# Changing a minibinder against the Clp protease proteolytic subunit

Target, the ATP-dependent Clp protease proteolytic subunit: MPKKPNYFQMKRKSQSKGEIYIYGDIVSDKWLETDVTATDFKNQLDELGDVNEIDVHINSSGGSVFEGHAIYNMLKMHSAKVNIYIDALAASIASVIAMSGDTIFMHKNSFLMIHNSWVMTIGNAEELRKTADLLDKTDGVSNTAYLDKATNLSQEELKQLLDAETWLTADEALSMGFVDEVLGANEMAASISEEQLKRFNHVPEIVEKDVDKITKIDDIDTSDSVETPKKAMSQEEKEAREKIKRECENLKITMNF

Starting binder: MDIDAKKNAKEQRKSIKKEYFELMDFLDYNPEVSAPELKAKLKEIIRRYIKYLKDNGEPDIIQ

The binder has two helices and a C-terminal tail. Its helices lie against the target helix running from E237 to M255, while its tail reaches the target's G63, V65 and W118. All structures and binding outcomes here are computed predictions, and none comes from an experiment.

1. Is Y20->F likely to strengthen binding? No, it is probably neutral, so the starting design remains the template, the best design so far. In the first helix, Y20 hydrogen-bonds to the backbone of target C248. Phenylalanine gives up that bond but still rests against target C248, K252 and F257, suggesting that the hydroxyl is dispensable.

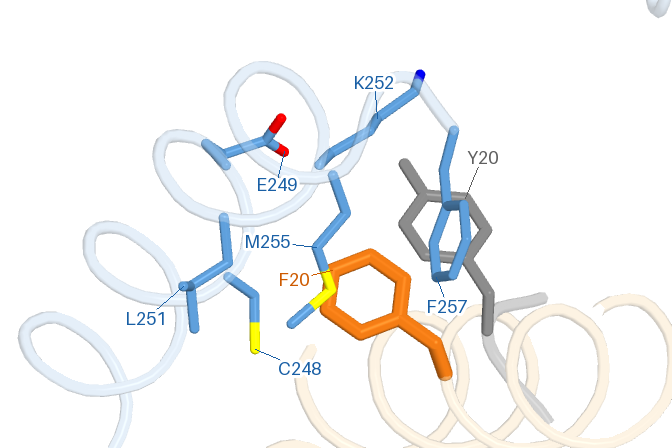
Y20->F near target C248, K252 and F257, with the old side chain gray, the new one orange and target residues blue. These views use one predicted model apiece and draw its polar contacts as dashes; the text follows the consensus of the predictions, so the two can differ.

2. Is the mutant with R13->N, M24->P and S34->D worse at binding than the template? Yes, it is predicted to be worse. In the template, R13 forms a salt bridge with target D29, M24 touches target K245 and C248, and loop residue S34 grazes target E237. The mutant cannot be placed reliably. Proline may disrupt the first helix, but its effect is not isolated.

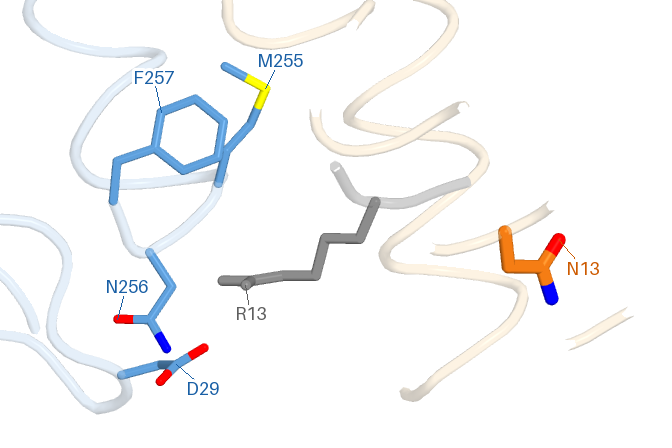
R13->N, laid onto the template's pose, near target D29, M255 and N256.

3. Does the mutant with Y20->M, S34->R and L42->R bind less well than the template? Yes, less well, by prediction. Binder Y20 and L42 normally meet target C248 from different helices. The new contacts are uncertain, but losing a ring and putting a charge into this packed patch could both hurt.

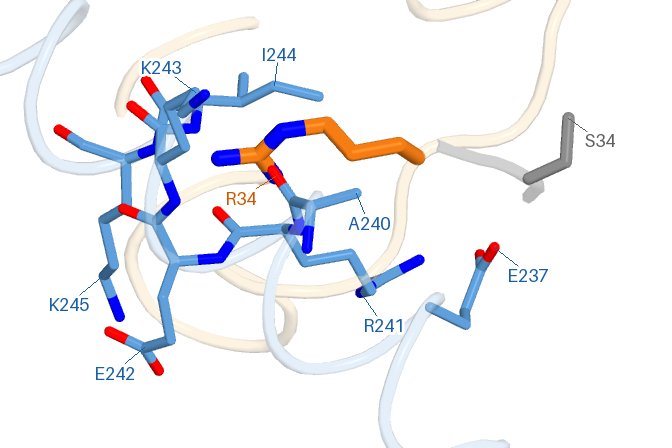
S34->R, laid onto the template's pose, near target E237, A240 and R241.

4. Does A35->L enhance binding? No, it is expected to reduce it. Early in the second helix, A35 hydrogen-bonds through its backbone to target E237. Leucine could in principle make the same bond, and with no dependable model of the mutant complex, the contacts leave the loss unexplained.

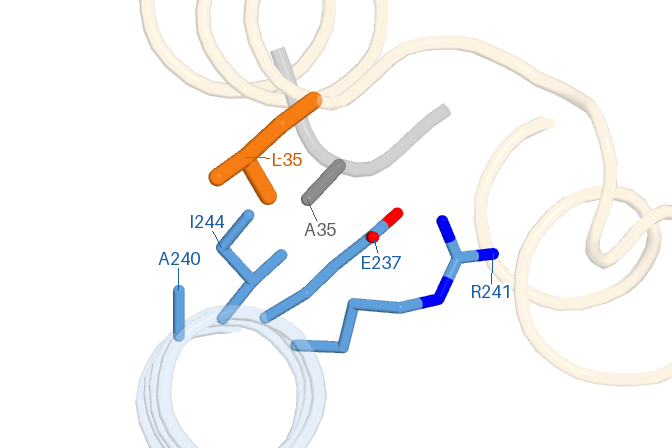
A35->L beside target E237, A240 and I244.

5. Should I50->L go into the next round? Yes; it boosts predicted binding and joins the template. In the second helix, I50 touches target T121 and I122. Leucine keeps these contacts and also reaches target M120, so its different branching may fit this loop better, although binder R13 loses its bond to target M255.

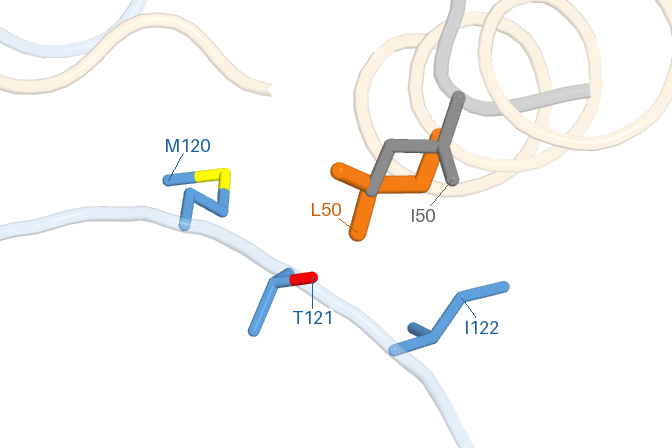
I50->L against target M120, T121 and I122.

6. With N8->R, R13->K, I45->V and I62->T, does the binder become less sticky? No, it is modelled as about equally sticky, and the template stands. Binder position 8 makes no lasting contact, K13 trades the salt bridge with target D29 for a bond to M255, and V45 touches target L251 instead of M255. In the tail, T62 leaves the hydrophobic patch of target V65, V119, L134 and L135 to pair with the backbone of W118. Gains and losses may cancel.

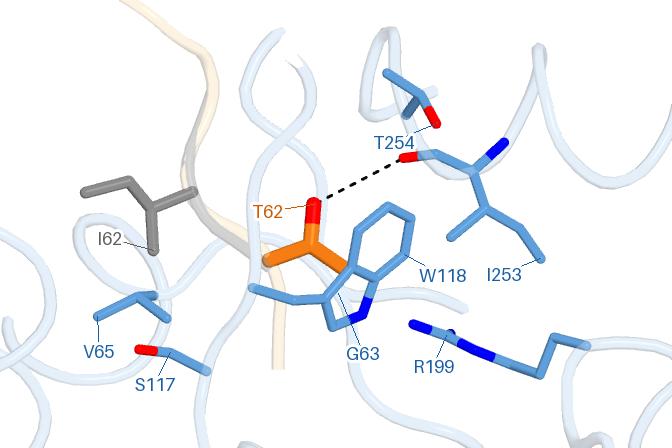
I62->T near target G63, V65, W118 and I253.

7. Is Q63->D likely to strengthen binding? Yes, likely, and the change is carried forward. The binder's last residue leaves target W118 for a site beside S92, I93 and S117, hydrogen-bonding to target H115 and the backbones of G63 and I93. Binder I62 takes over the place at W118. The tail has slid along by a residue, which may matter more than the new charge.

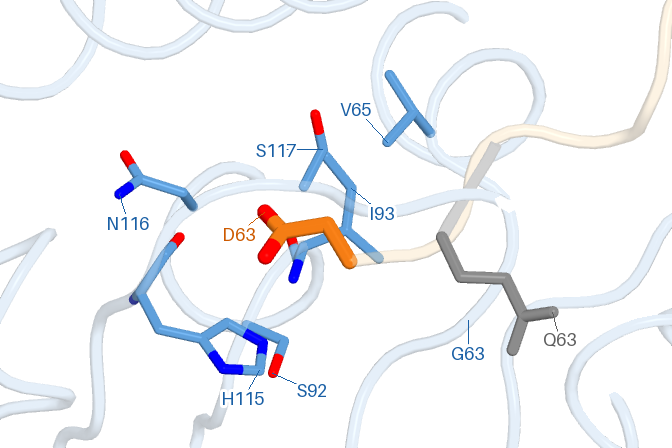
Q63->D among target G63, S92, I93 and H115.

8. Is the I62->D mutant worse at binding than the template? Yes, far worse in the prediction. Binder I62 pairs with the backbone of target W118 and nestles against G63, I253 and N256. No credible bound arrangement emerges for aspartate, perhaps because it is costly to strip water from a charge between these residues.

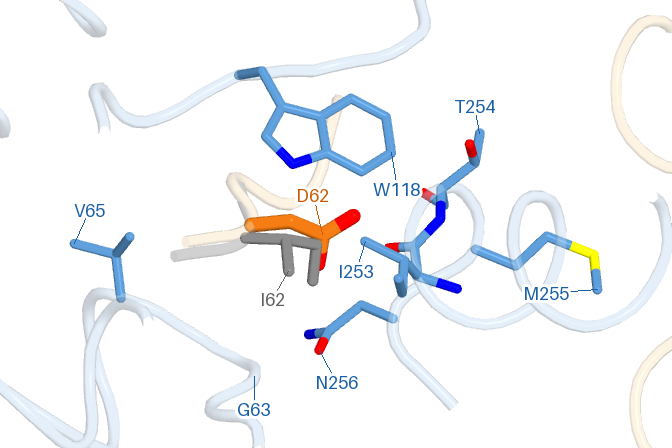
I62->D near target W118, I253 and N256.

9. Does the mutant with K17->R, P59->I and I62->T bind less well than the template? No, it is predicted to bind better, and all three changes are kept. In the first helix, R17 preserves the salt bridge with target D29. In the tail, I59 still touches target V119 and exchanges T121 for the more hydrophobic L134. Binder T62, branched like isoleucine, holds the pairing with target W118 and adds a hydrogen bond to N256. No single change can claim the gain.

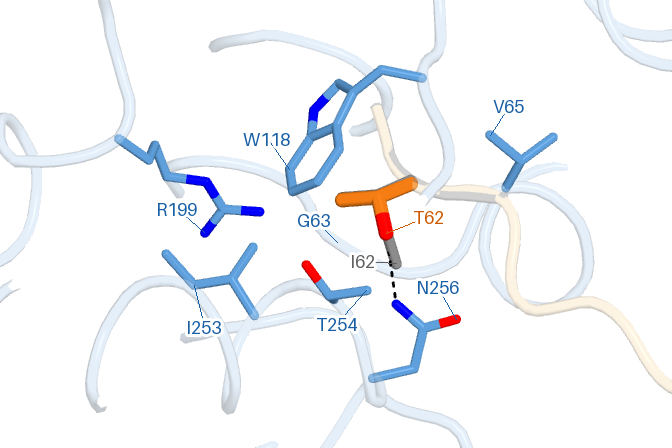
I62->T beside target W118, I253 and N256.

10. Does D63->Q enhance binding? No, computed binding is about the same, so D63 stays for now. Glutamine keeps the backbone bonds to target G63 and I93, and bonds to target S142, Y146 and the backbone of H115. It does not return to its original place at W118, so in this tail the site appears not to need a negative side chain.

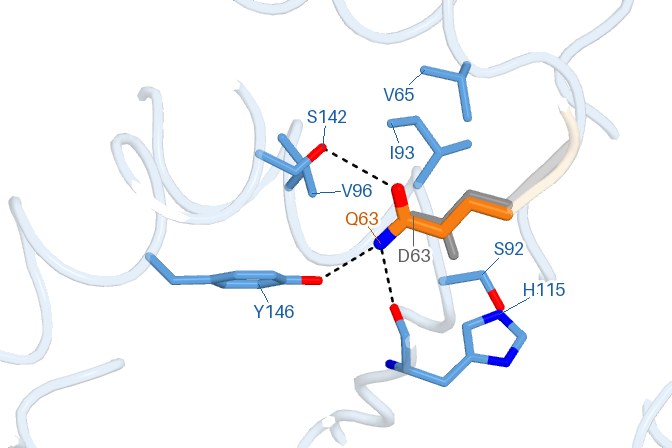
D63->Q among target I93, H115, S142 and Y146.

11. Should K54->R, D60->Q and I61->T go into the next round? No; they severely undermine predicted binding. In the template, K54 of the second helix forms a salt bridge with target E127, and D60 only brushes the target. Binder I61 now fills the patch of target V65, F66, L134 and L135. The mutant's placement is unresolved, but a smaller, polar threonine in that greasy patch is a plausible cause.

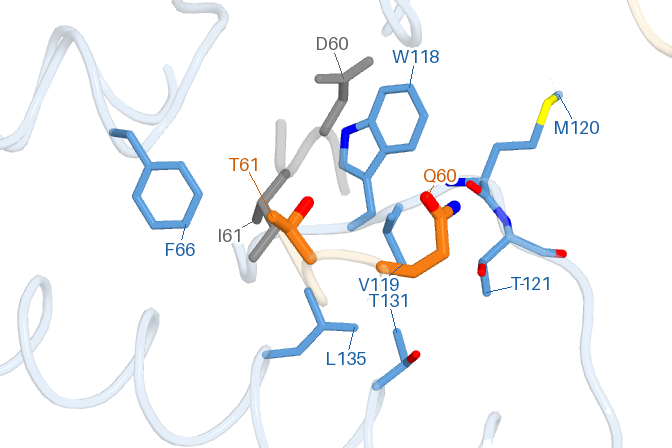
I61->T and D60->Q, laid onto the template's pose, near target F66, V119 and L135.

12. With L27->Y, Y49->Q and T62->A, does the binder become less sticky? Yes, it is expected to be far less sticky. Binder L27 lies against target R241, I244 and K245, binder Y49 against target M120, T254 and M255, and binder T62 against target W118. The changes may disturb both helices' contacts and the tail's at once, but without a trustworthy structure their shares are unknown.

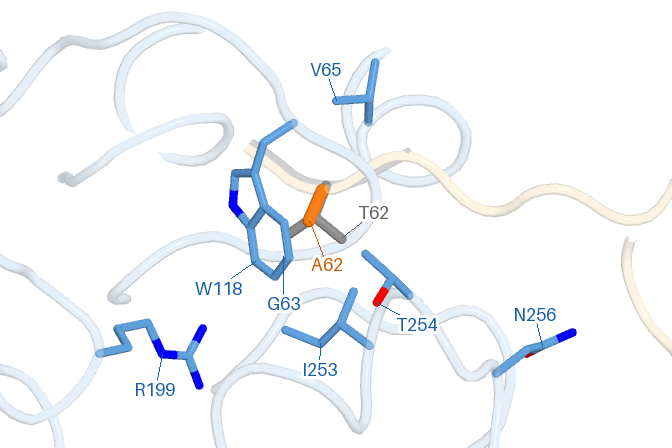
T62->A near target G63, W118 and I253.

13. Are F21->V, A35->W, K54->L and T62->N likely to strengthen binding? No, they probably weaken it greatly. Valine removes the ring that meets target W31 and F257, and leucine cannot keep the salt bridge with target E127. Tryptophan adds bulk near target E237, while asparagine alters the shape lying against target W118. Any of these could contribute, as the new contacts cannot be assigned.

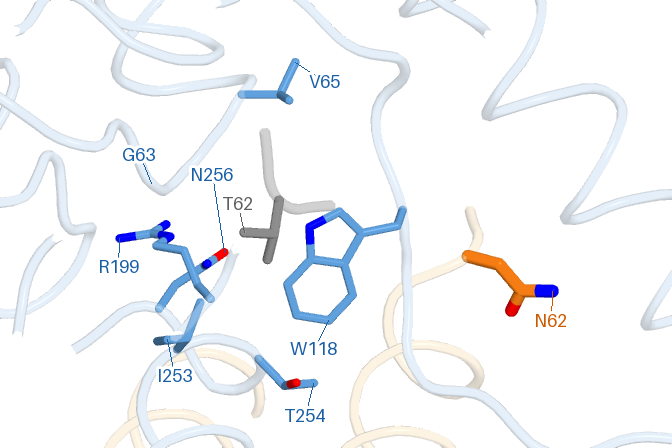
T62->N, laid onto the template's pose, near target W118, I253 and N256.

14. Is the mutant with Y20->W, N30->Y, A35->Y and D63->H worse at binding than the template? Yes, it is computed to be far worse. The contacts explain little: binder W20 and Y30 keep their predecessors' partners, and H63 stays beside target I93. Binder Y35 swaps the bond to target E237 for contact with A240 and I244, K39 loses its salt bridge with target E247, and T62 loses its bond to target N256. Every replacement is larger, so crowding is possible.

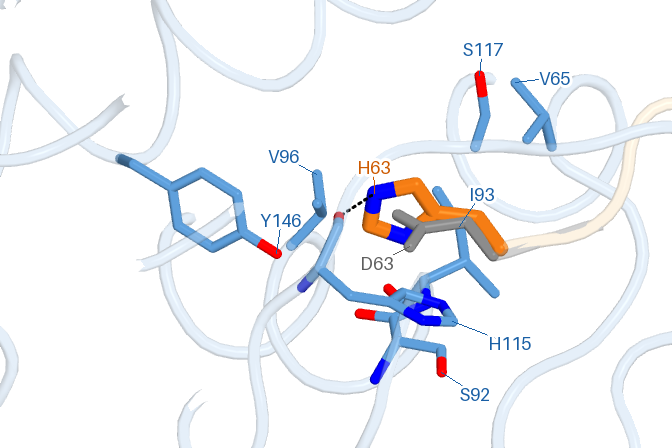
D63->H among target V65, S92, I93 and H115.

15. Does the mutant with N8->R, Y49->F, D60->H and D63->Q bind less well than the template? No, it is predicted to bind better and becomes the template. Binder F49 loses the bond to target T254 but extends its packing to F257. Where D60 made only glancing contact, H60 bonds to the backbones of target T254 and M255 and also meets F257. Binder R8 has no stable partner, and Q63, still beside target I93, is neutral alone. This points to F49, H60 or both, though neither is isolated.

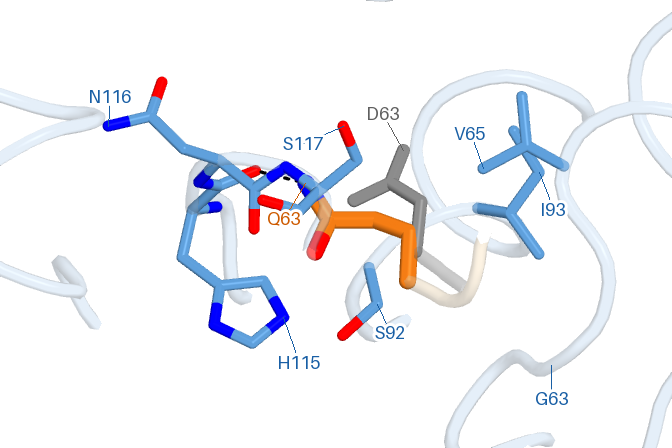
D63->Q near target G63, S92, I93 and H115.

The best design carries N8->R, K17->R, Y49->F, I50->L, P59->I, D60->H and I62->T, with position 63 back at glutamine. It is predicted to bind far better than the start, and its interface is modelled with confidence.

Final binder: MDIDAKKRAKEQRKSIRKEYFELMDFLDYNPEVSAPELKAKLKEIIRRFLKYLKDNGEIHITQ

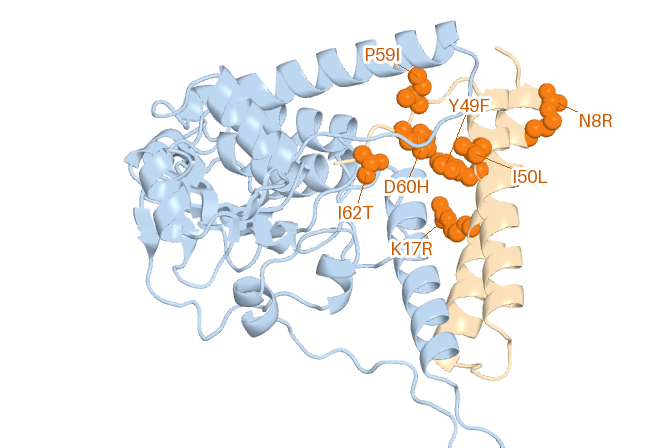
The final complex, with the target pale blue, the binder pale orange and side chains that differ from the start as orange spheres.

Along the binder's helices, the predictions favor a hydrophobic face: tyrosine or phenylalanine at 20, with M24, L27, L42, I45 and I46 against the target helix, an aromatic ring at 49, and leucine at 50 beside target M120. Around that face, binder R17, D28 and K39 complement target D29, K245 and E247, and the backbone at the turn between the helices holds target R241.

In the tail, they favor isoleucine at 59 and 61 near target L134, threonine at 62 against target W118, and glutamine or aspartate at 63 beside target I93, with histidine at 60 near target F257. Support for 59 through 62 comes mostly from combined changes.

The clearest things to avoid are aspartate at 62 and leucine at 35. With less certainty, the predictions also disfavor aromatic bulk at 35, proline at 24, and polar or charged replacements at 42, 49 and 61.